# Stepwise substitutions in an antibody Fv against an SDR family oxidoreductase

The target is an SDR family NAD(P)-dependent oxidoreductase from Pseudomonadota.

Target sequence, possibly a single domain: MSTWFITGCSTGLGRHFAQTVLERGHNAVVTARNPEKIDDFVAIYPNTALALALDVTNKQQVQKTVQAAQARFGAIDVLLNNPDTVIALP

Starting Fv, numbered sequentially along each chain: VH: QVQLQQPGAELVKPGASVKLSCKASGYTFTSYRIHWVKQRPGHGLEWIGEIFPYNGVTNYNEKIQKKATLTADKSSSTAFMQLSSLTSEDSAVYYCARVIEINGDAVWGAGTTVTVSS VL: DILLTQSPAILSVSPGERVSFSCRASQSIYKFLHWYQQRTNGSPRLLIKYTSTLESGIPSRFSGSGSGTDFTLSINSVESEDIANYYCQQHLDEPYTFGSGTKLEIK

Predicted starting complex, target first:
Amino acid sequence: MSTWFITGCSTGLGRHFAQTVLERGHNAVVTARNPEKIDDFVAIYPNTALALALDVTNKQQVQKTVQAAQARFGAIDVLLNNPDTVIALP
Amino acid sequence: QVQLQQPGAELVKPGASVKLSCKASGYTFTSYRIHWVKQRPGHGLEWIGEIFPYNGVTNYNEKIQKKATLTADKSSSTAFMQLSSLTSEDSAVYYCARVIEINGDAVWGAGTTVTVSS
Amino acid sequence: DILLTQSPAILSVSPGERVSFSCRASQSIYKFLHWYQQRTNGSPRLLIKYTSTLESGIPSRFSGSGSGTDFTLSINSVESEDIANYYCQQHLDEPYTFGSGTKLEIK
């Protein structure tokens, strides 16, 4: 079991990656600008999905969101930057 | 055993509104999105939008966003689409579909034929 | 919007023949393409999901292939019950667009 942090999960590739990661039994921090659009992951996978608001252009929000993910699941093992959204890791 | 029940036909006058129903059974209504699709003769299939009944959040095709309003009633396990300011171009069959995004499964209703006539 | 172009508009074949339906996307949709059958007066019926995965209850004569922008639905021995319209749909990104369809006719 590993913990994935995935950007841009409301549509497109990010959403499809989140679906696959959760189906395979991993933890997933799923993020979107509007977290209501990704609440279905938490409804289906309440123990392994964490839905967080994230605007990848807001560096302070990125930092706070990563900290919340670490508080929930501990270490983040994989960061998936969706091609439609990009963040820099420290 | 998953079923989406839609009324067969609606006859409405130009300028009026209609509220189409999609009653779900055989699964947990709040767990999956309901999509709506329009089909006019000669125009193929057009995605209208979707609703997640758990929280009521909607996404619309921008072309038709002002025409349709999607809602869901958890207590009756029923999704609704209201079409407003109807014209003859709104005469079509309207389908609802439950889509499971994880595995791609989809179940469709039989469709409601809306006829806009004077 | 991701445009799906289906060709030809009409396929006319004899019973028992192999037939292929083409769907081309305006940009890569990876494998996020589904195929639907719609008989006259019927609702759409899911045949193939994610390019090549056969839906439960669909006869094995149906198959799908492709990736990226070019996708094919095949029927290896056409039966009379296969008379219908066939649509592709992309499910990568909203709006989840459909192709214009290909009608299958039996000679």

All structures and binding outcomes here come from computation, and none has been measured.

Step 1. VH N55L makes the modelled interaction weaker. In the starting design, this CDR-H2 asparagine hydrogen-bonds to the backbone of target Glu36. A leucine side chain cannot form that bond, which may explain the loss, although the variant cannot be placed reliably on the target. The starting design remains the template, the best design so far and the basis for the next substitution.

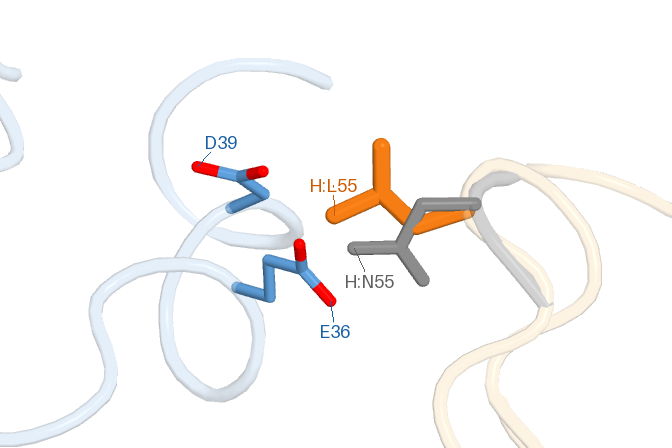
VH N55L overlaid on the template's pose near target Glu36 and Asp39, with the old side chain gray, the new one orange and target residues blue. Only one of the repeated predictions is pictured each time, with dashes for its possible hydrogen bonds; the discussion ignores those that don't recur across predictions.

Step 2. VH S31K makes the modelled interaction stronger. Serine at this CDR-H1 position only grazes target Ile44, whereas lysine packs against it, plausibly because its longer side chain spans the gap. Elsewhere, VL Asp93 gains a hydrogen bond to the backbone of target Gly12. The substitution joins the template.

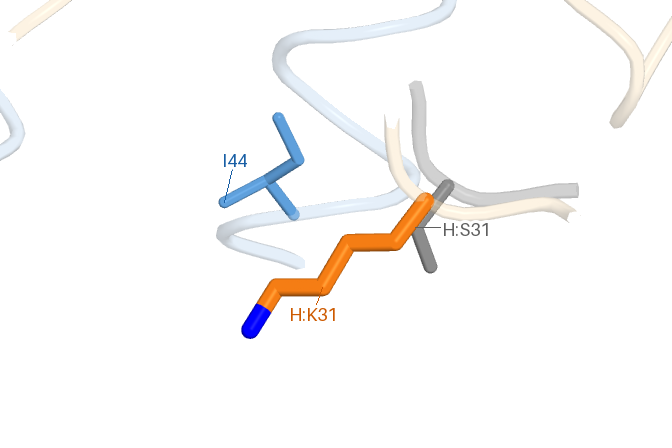
VH S31K beside target Ile44.

Step 3. With VH R33I, VH Y54S and VL F32W together, the modelled interaction gets much weaker. In the template, VH Arg33 forms a salt bridge with target Asp40 and a hydrogen bond to the backbone of target Lys37. VH Tyr54 rests on target Ala43, and VL Phe32 on target His16. Losing the arginine's polar contacts is a plausible cost, but the variant has no dependable pose and the three effects cannot be separated. None is kept.

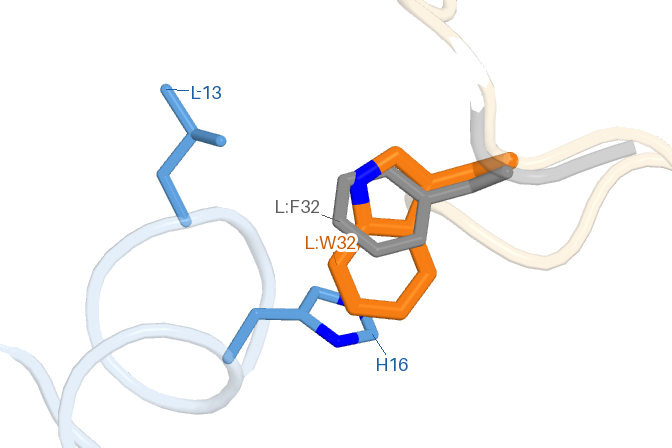
VL F32W overlaid on the template's pose, with target Leu13 and His16.

Step 4. VL Y30W leaves the modelled interaction about the same. Both tyrosine and tryptophan at this CDR-L1 position lie against target Leu13, suggesting that either ring can cover that hydrophobic side chain. A new contact between VL Leu92 and target Gly12 brings no clear benefit, and the template keeps tyrosine.

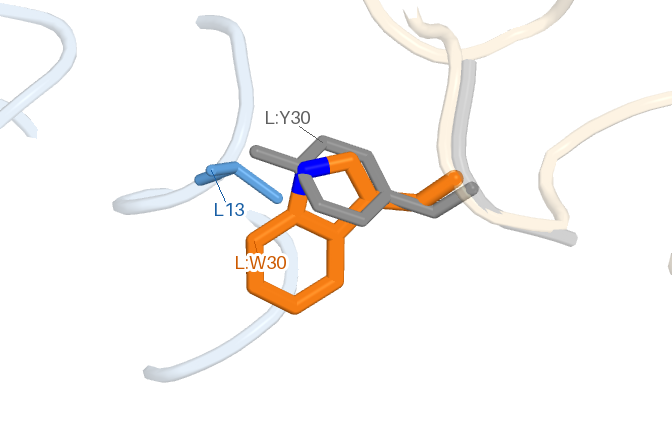
VL Y30W beside target Leu13.

Step 5. VL Y30E greatly weakens the modelled interaction. The ring that covers target Leu13 gives way to a charged carboxylate, and no reliable binding arrangement emerges. Read alongside step 4, this suggests that the position needs a broad nonpolar surface, which glutamate lacks. The template is unchanged.

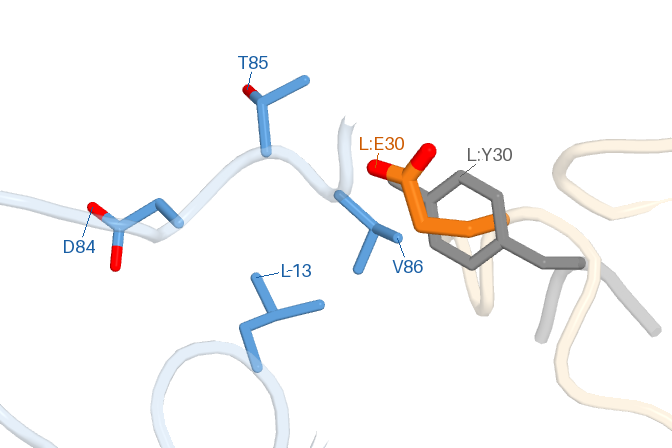
VL Y30E with target Leu13, Asp84, Thr85 and Val86.

Step 6. Combining VH I102F, VL Y30W and VL E94R makes the modelled interaction stronger. In CDR-H3, VH Ile102 contacts target Gln19 and Glu23, while phenylalanine reaches across target Gln19, Asp40, Phe41, Ile44 and Tyr45, a partly hydrophobic patch suited to a ring. VL Trp30 touches target Phe17 as well as Leu13. In CDR-L3, VL Glu94 only brushes target Thr11, whereas arginine hydrogen-bonds to the backbone of target Ser10, despite lying near the like charge of target Arg15. VH Asn55 also gains a hydrogen bond to target Asp39, and VH Asn103 engages target Glu23. In exchange, both contacts gained in step 2 disappear, as does a hydrogen bond from VH Glu101 to target Gln19. VL Y30W alone is neutral in step 4, and no single substitution can be credited here. All three enter the template.

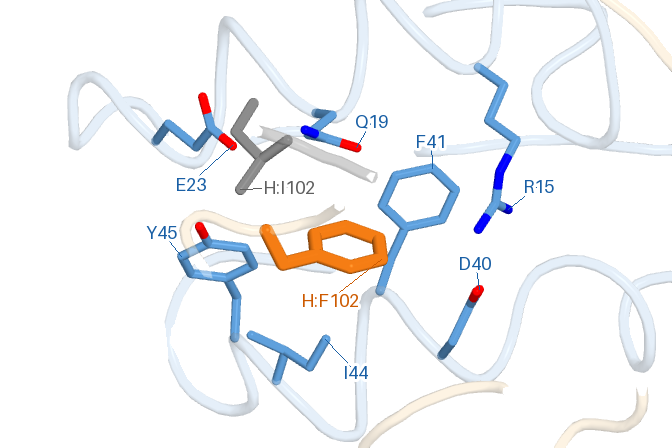
VH I102F among target Arg15, Gln19, Glu23, Asp40, Phe41, Ile44 and Tyr45.

Step 7. After VH K31L, the modelled interaction is weaker. Lysine now only skims target Ala43 and Ile44, and leucine does pack against target Ala43. Some other packing appears too, but VH Tyr32 loses target Ile44, VH Phe52 loses target Asp39, and VH Arg33 loses its bond to the backbone of target Lys37. These losses may outweigh the gains, which is a reason to inspect the neighbours of any substitution. Lysine stays.

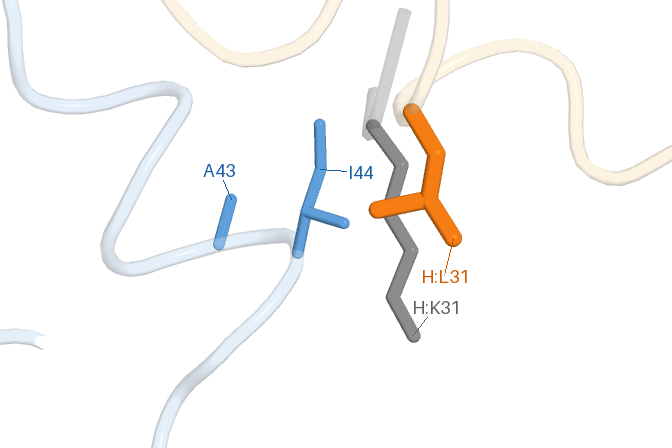
VH K31L beside target Ala43 and Ile44.

Step 8. VH K31M, VH F102D and VH N103D together give a much weaker modelled interaction. In the template, VH Lys31 makes little contact, VH Phe102 covers the patch around target Phe41, and VH Asn103 meets target Glu23 through packing and a backbone hydrogen bond. The variant's placement is uncertain. Removing the ring and adding two negative charges near target Glu23 and Asp40 is probably unfavorable, though no substitution is isolated. All three are discarded.

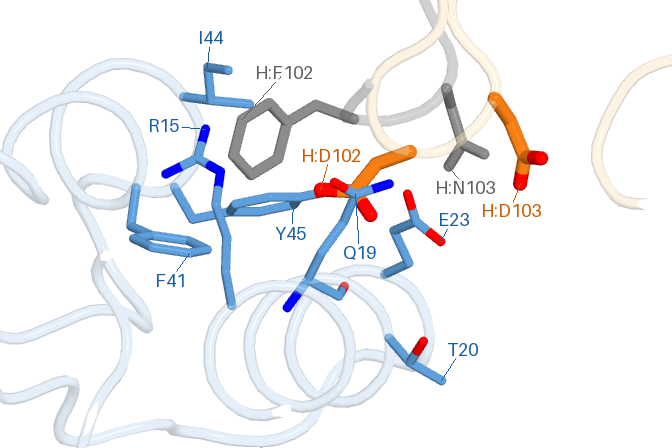
VH F102D and N103D overlaid on the template's pose, with target Arg15, Gln19, Thr20, Glu23, Phe41, Ile44 and Tyr45.

Step 9. VH N55D makes the modelled interaction far weaker. Asparagine hydrogen-bonds to target Asp39 and the backbone of target Glu36. Aspartate has nearly the same shape, but makes neither bond and sets a negative charge beside target Asp39. The three contacts lost in step 7 vanish again, despite new packing on target Ala43. Together with step 1, this points to a need for a hydrogen-bond donor, and the template keeps asparagine.

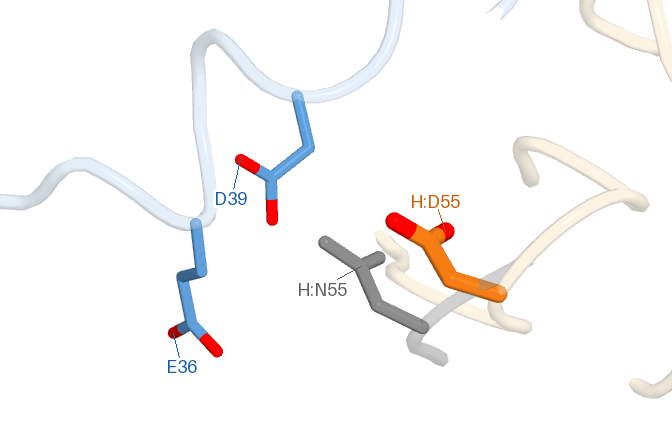
VH N55D beside target Glu36 and Asp39.

Step 10. When VH E101Y, VL F32L and VL R94Y are combined, the modelled interaction weakens sharply. They replace the glutamate that forms a salt bridge with target Arg15, the ring against target His16, and the arginine that bonds to the backbone of target Ser10. Any of these changes could matter, and without a trustworthy pose the new contacts are unknown. The template stands.

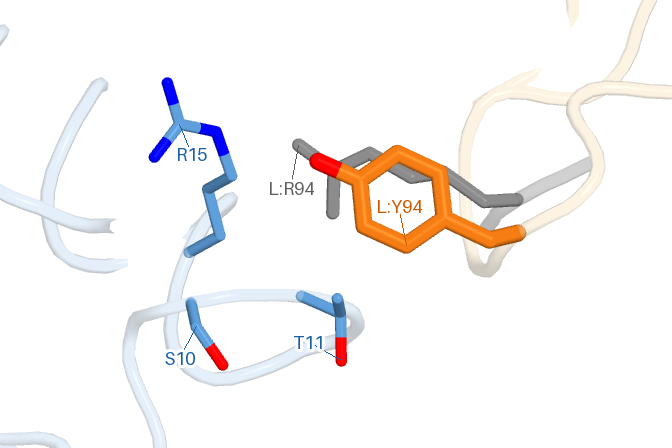
VL R94Y with target Ser10, Thr11 and Arg15.

Step 11. VL F32G leaves the modelled interaction much weaker. The CDR-L1 phenylalanine packs against target His16, and glycine has no side chain to take its place. Although the variant cannot be positioned with confidence, lost packing and a more flexible loop are reasonable explanations. Phenylalanine is retained.

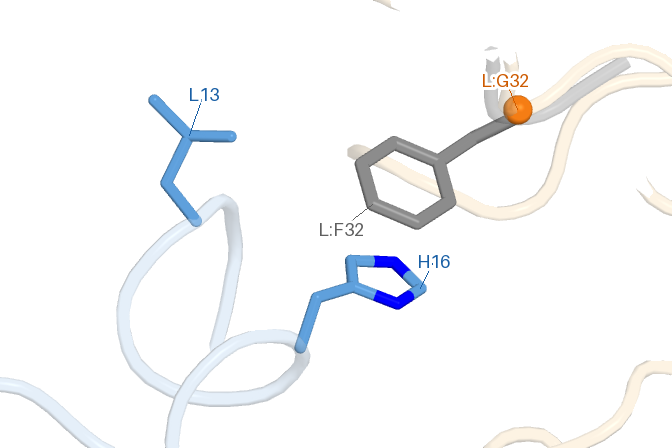
VL F32G overlaid on the template's pose, with target Leu13 and His16.

Step 12. With VH F102W, the modelled interaction gets far weaker. Tryptophan keeps phenylalanine's contacts with target Gln19 and Ile44 but loses those with target Asp40, Phe41 and Tyr45. Neighbouring VH Asn103 also lets go of target Glu23. The larger ring probably fits this patch poorly and displaces the loop, so even an exchange between aromatics can be costly. The template keeps phenylalanine.

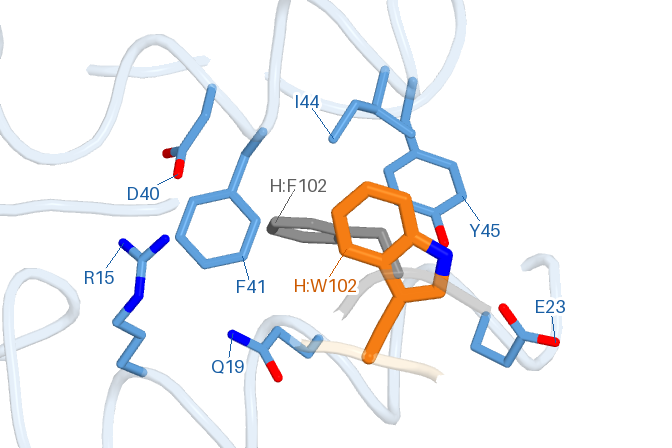
VH F102W among target Arg15, Gln19, Glu23, Asp40, Phe41, Ile44 and Tyr45.

Step 13. VH F52L strengthens the modelled interaction. Both side chains at this CDR-H2 position pack against target Asp39 and Asp40, so their own contacts do not explain the difference. Nearby, however, VH Tyr54 gains packing on target Asp39 and Ala43, and VH Lys31 regains target Ile44. The smaller leucine may let these neighbours settle closer. It is carried forward.

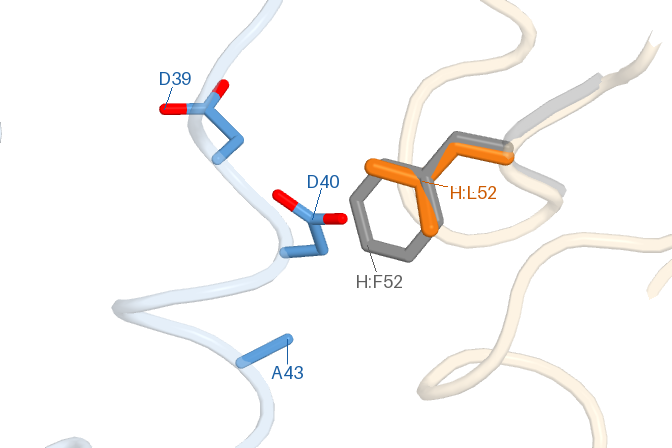
VH F52L with target Asp39, Asp40 and Ala43.

Step 14. The combination of VH L52N, VL L92I and VL D93Y makes the modelled interaction much weaker. In the template, VH Leu52 lies against target Asp39 and Asp40, and VL Leu92 against target Gly12 and Leu13. VL Asp93 hydrogen-bonds to target Thr11 and touches target Gly12. Shape or polarity thus changes at three contact points at once, and with no reliable structure the cause stays unresolved. None is adopted.

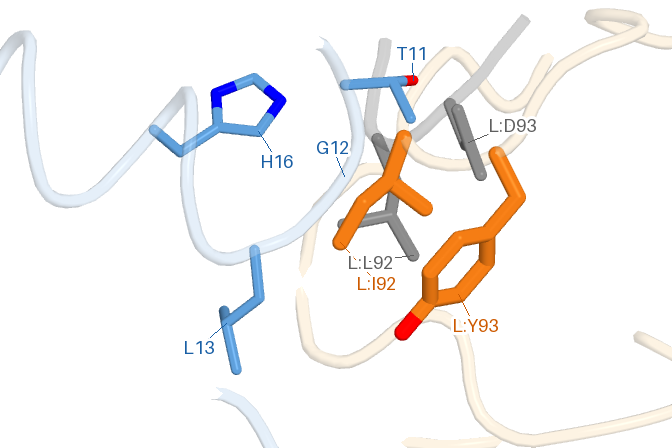
VL L92I and D93Y with target Thr11, Gly12, Leu13 and His16.

Step 15. After VH N59E, the modelled interaction is essentially unchanged. The CDR-H2 asparagine hydrogen-bonds to target Lys37, while glutamate packs against it and forms a salt bridge. Meanwhile, VH Thr58 loses its backbone bond to the same lysine. VH Phe102 trades a backbone bond to target Glu23 for packing and loses target Asp40. These changes may offset the salt bridge, and the template keeps asparagine.

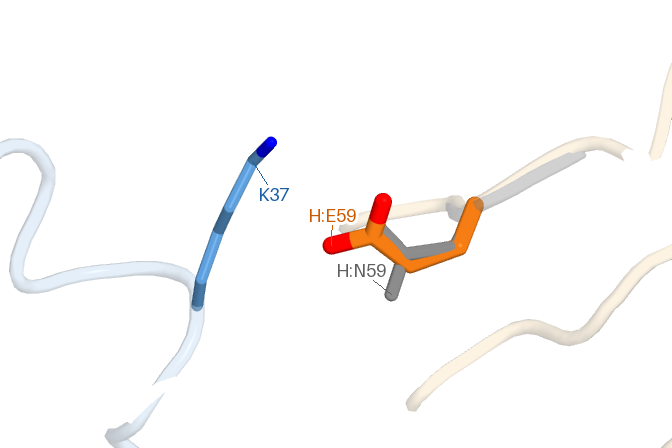
VH N59E beside target Lys37.

The best design is the template from step 13, carrying VH S31K, F52L and I102F with VL Y30W and E94R. Its modelled interaction is much stronger than the starting design's, and its interface is predicted with moderate confidence.

Final Fv: VH: QVQLQQPGAELVKPGASVKLSCKASGYTFTKYRIHWVKQRPGHGLEWIGEILPYNGVTNYNEKIQKKATLTADKSSSTAFMQLSSLTSEDSAVYYCARVIEFNGDAVWGAGTTVTVSS VL: DILLTQSPAILSVSPGERVSFSCRASQSIWKFLHWYQQRTNGSPRLLIKYTSTLESGIPSRFSGSGSGTDFTLSINSVESEDIANYYCQQHLDRPYTFGSGTKLEIK

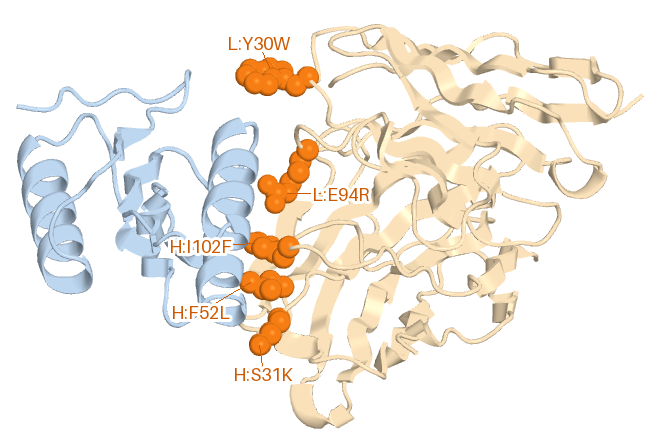
The final complex, with the target pale blue, the Fv pale orange and side chains that differ from the start as orange spheres.

Against this target, the predictions favor well-fitted rings on two patches. Phenylalanine at VH 102 covers target Phe41, Ile44 and Tyr45. Tyrosine or tryptophan at VL 30, together with phenylalanine at VL 32, covers the surface around target Leu13 and His16. Along the target stretch from Glu36 to Ile44, they favor a neutral hydrogen-bond donor at VH 55, leucine over phenylalanine at VH 52, and lysine over serine or leucine at VH 31, while VH 59 accepts asparagine or glutamate.

They also favor keeping the salt bridges of VH Arg33 and Glu101 and the CDR-L3 contacts with target Ser10 to Leu13, although those binder positions are only varied in combinations. The substitutions to avoid, by these predictions, are aspartate or leucine at VH 55, glutamate at VL 30, glycine at VL 32 and the bulkier tryptophan at VH 102.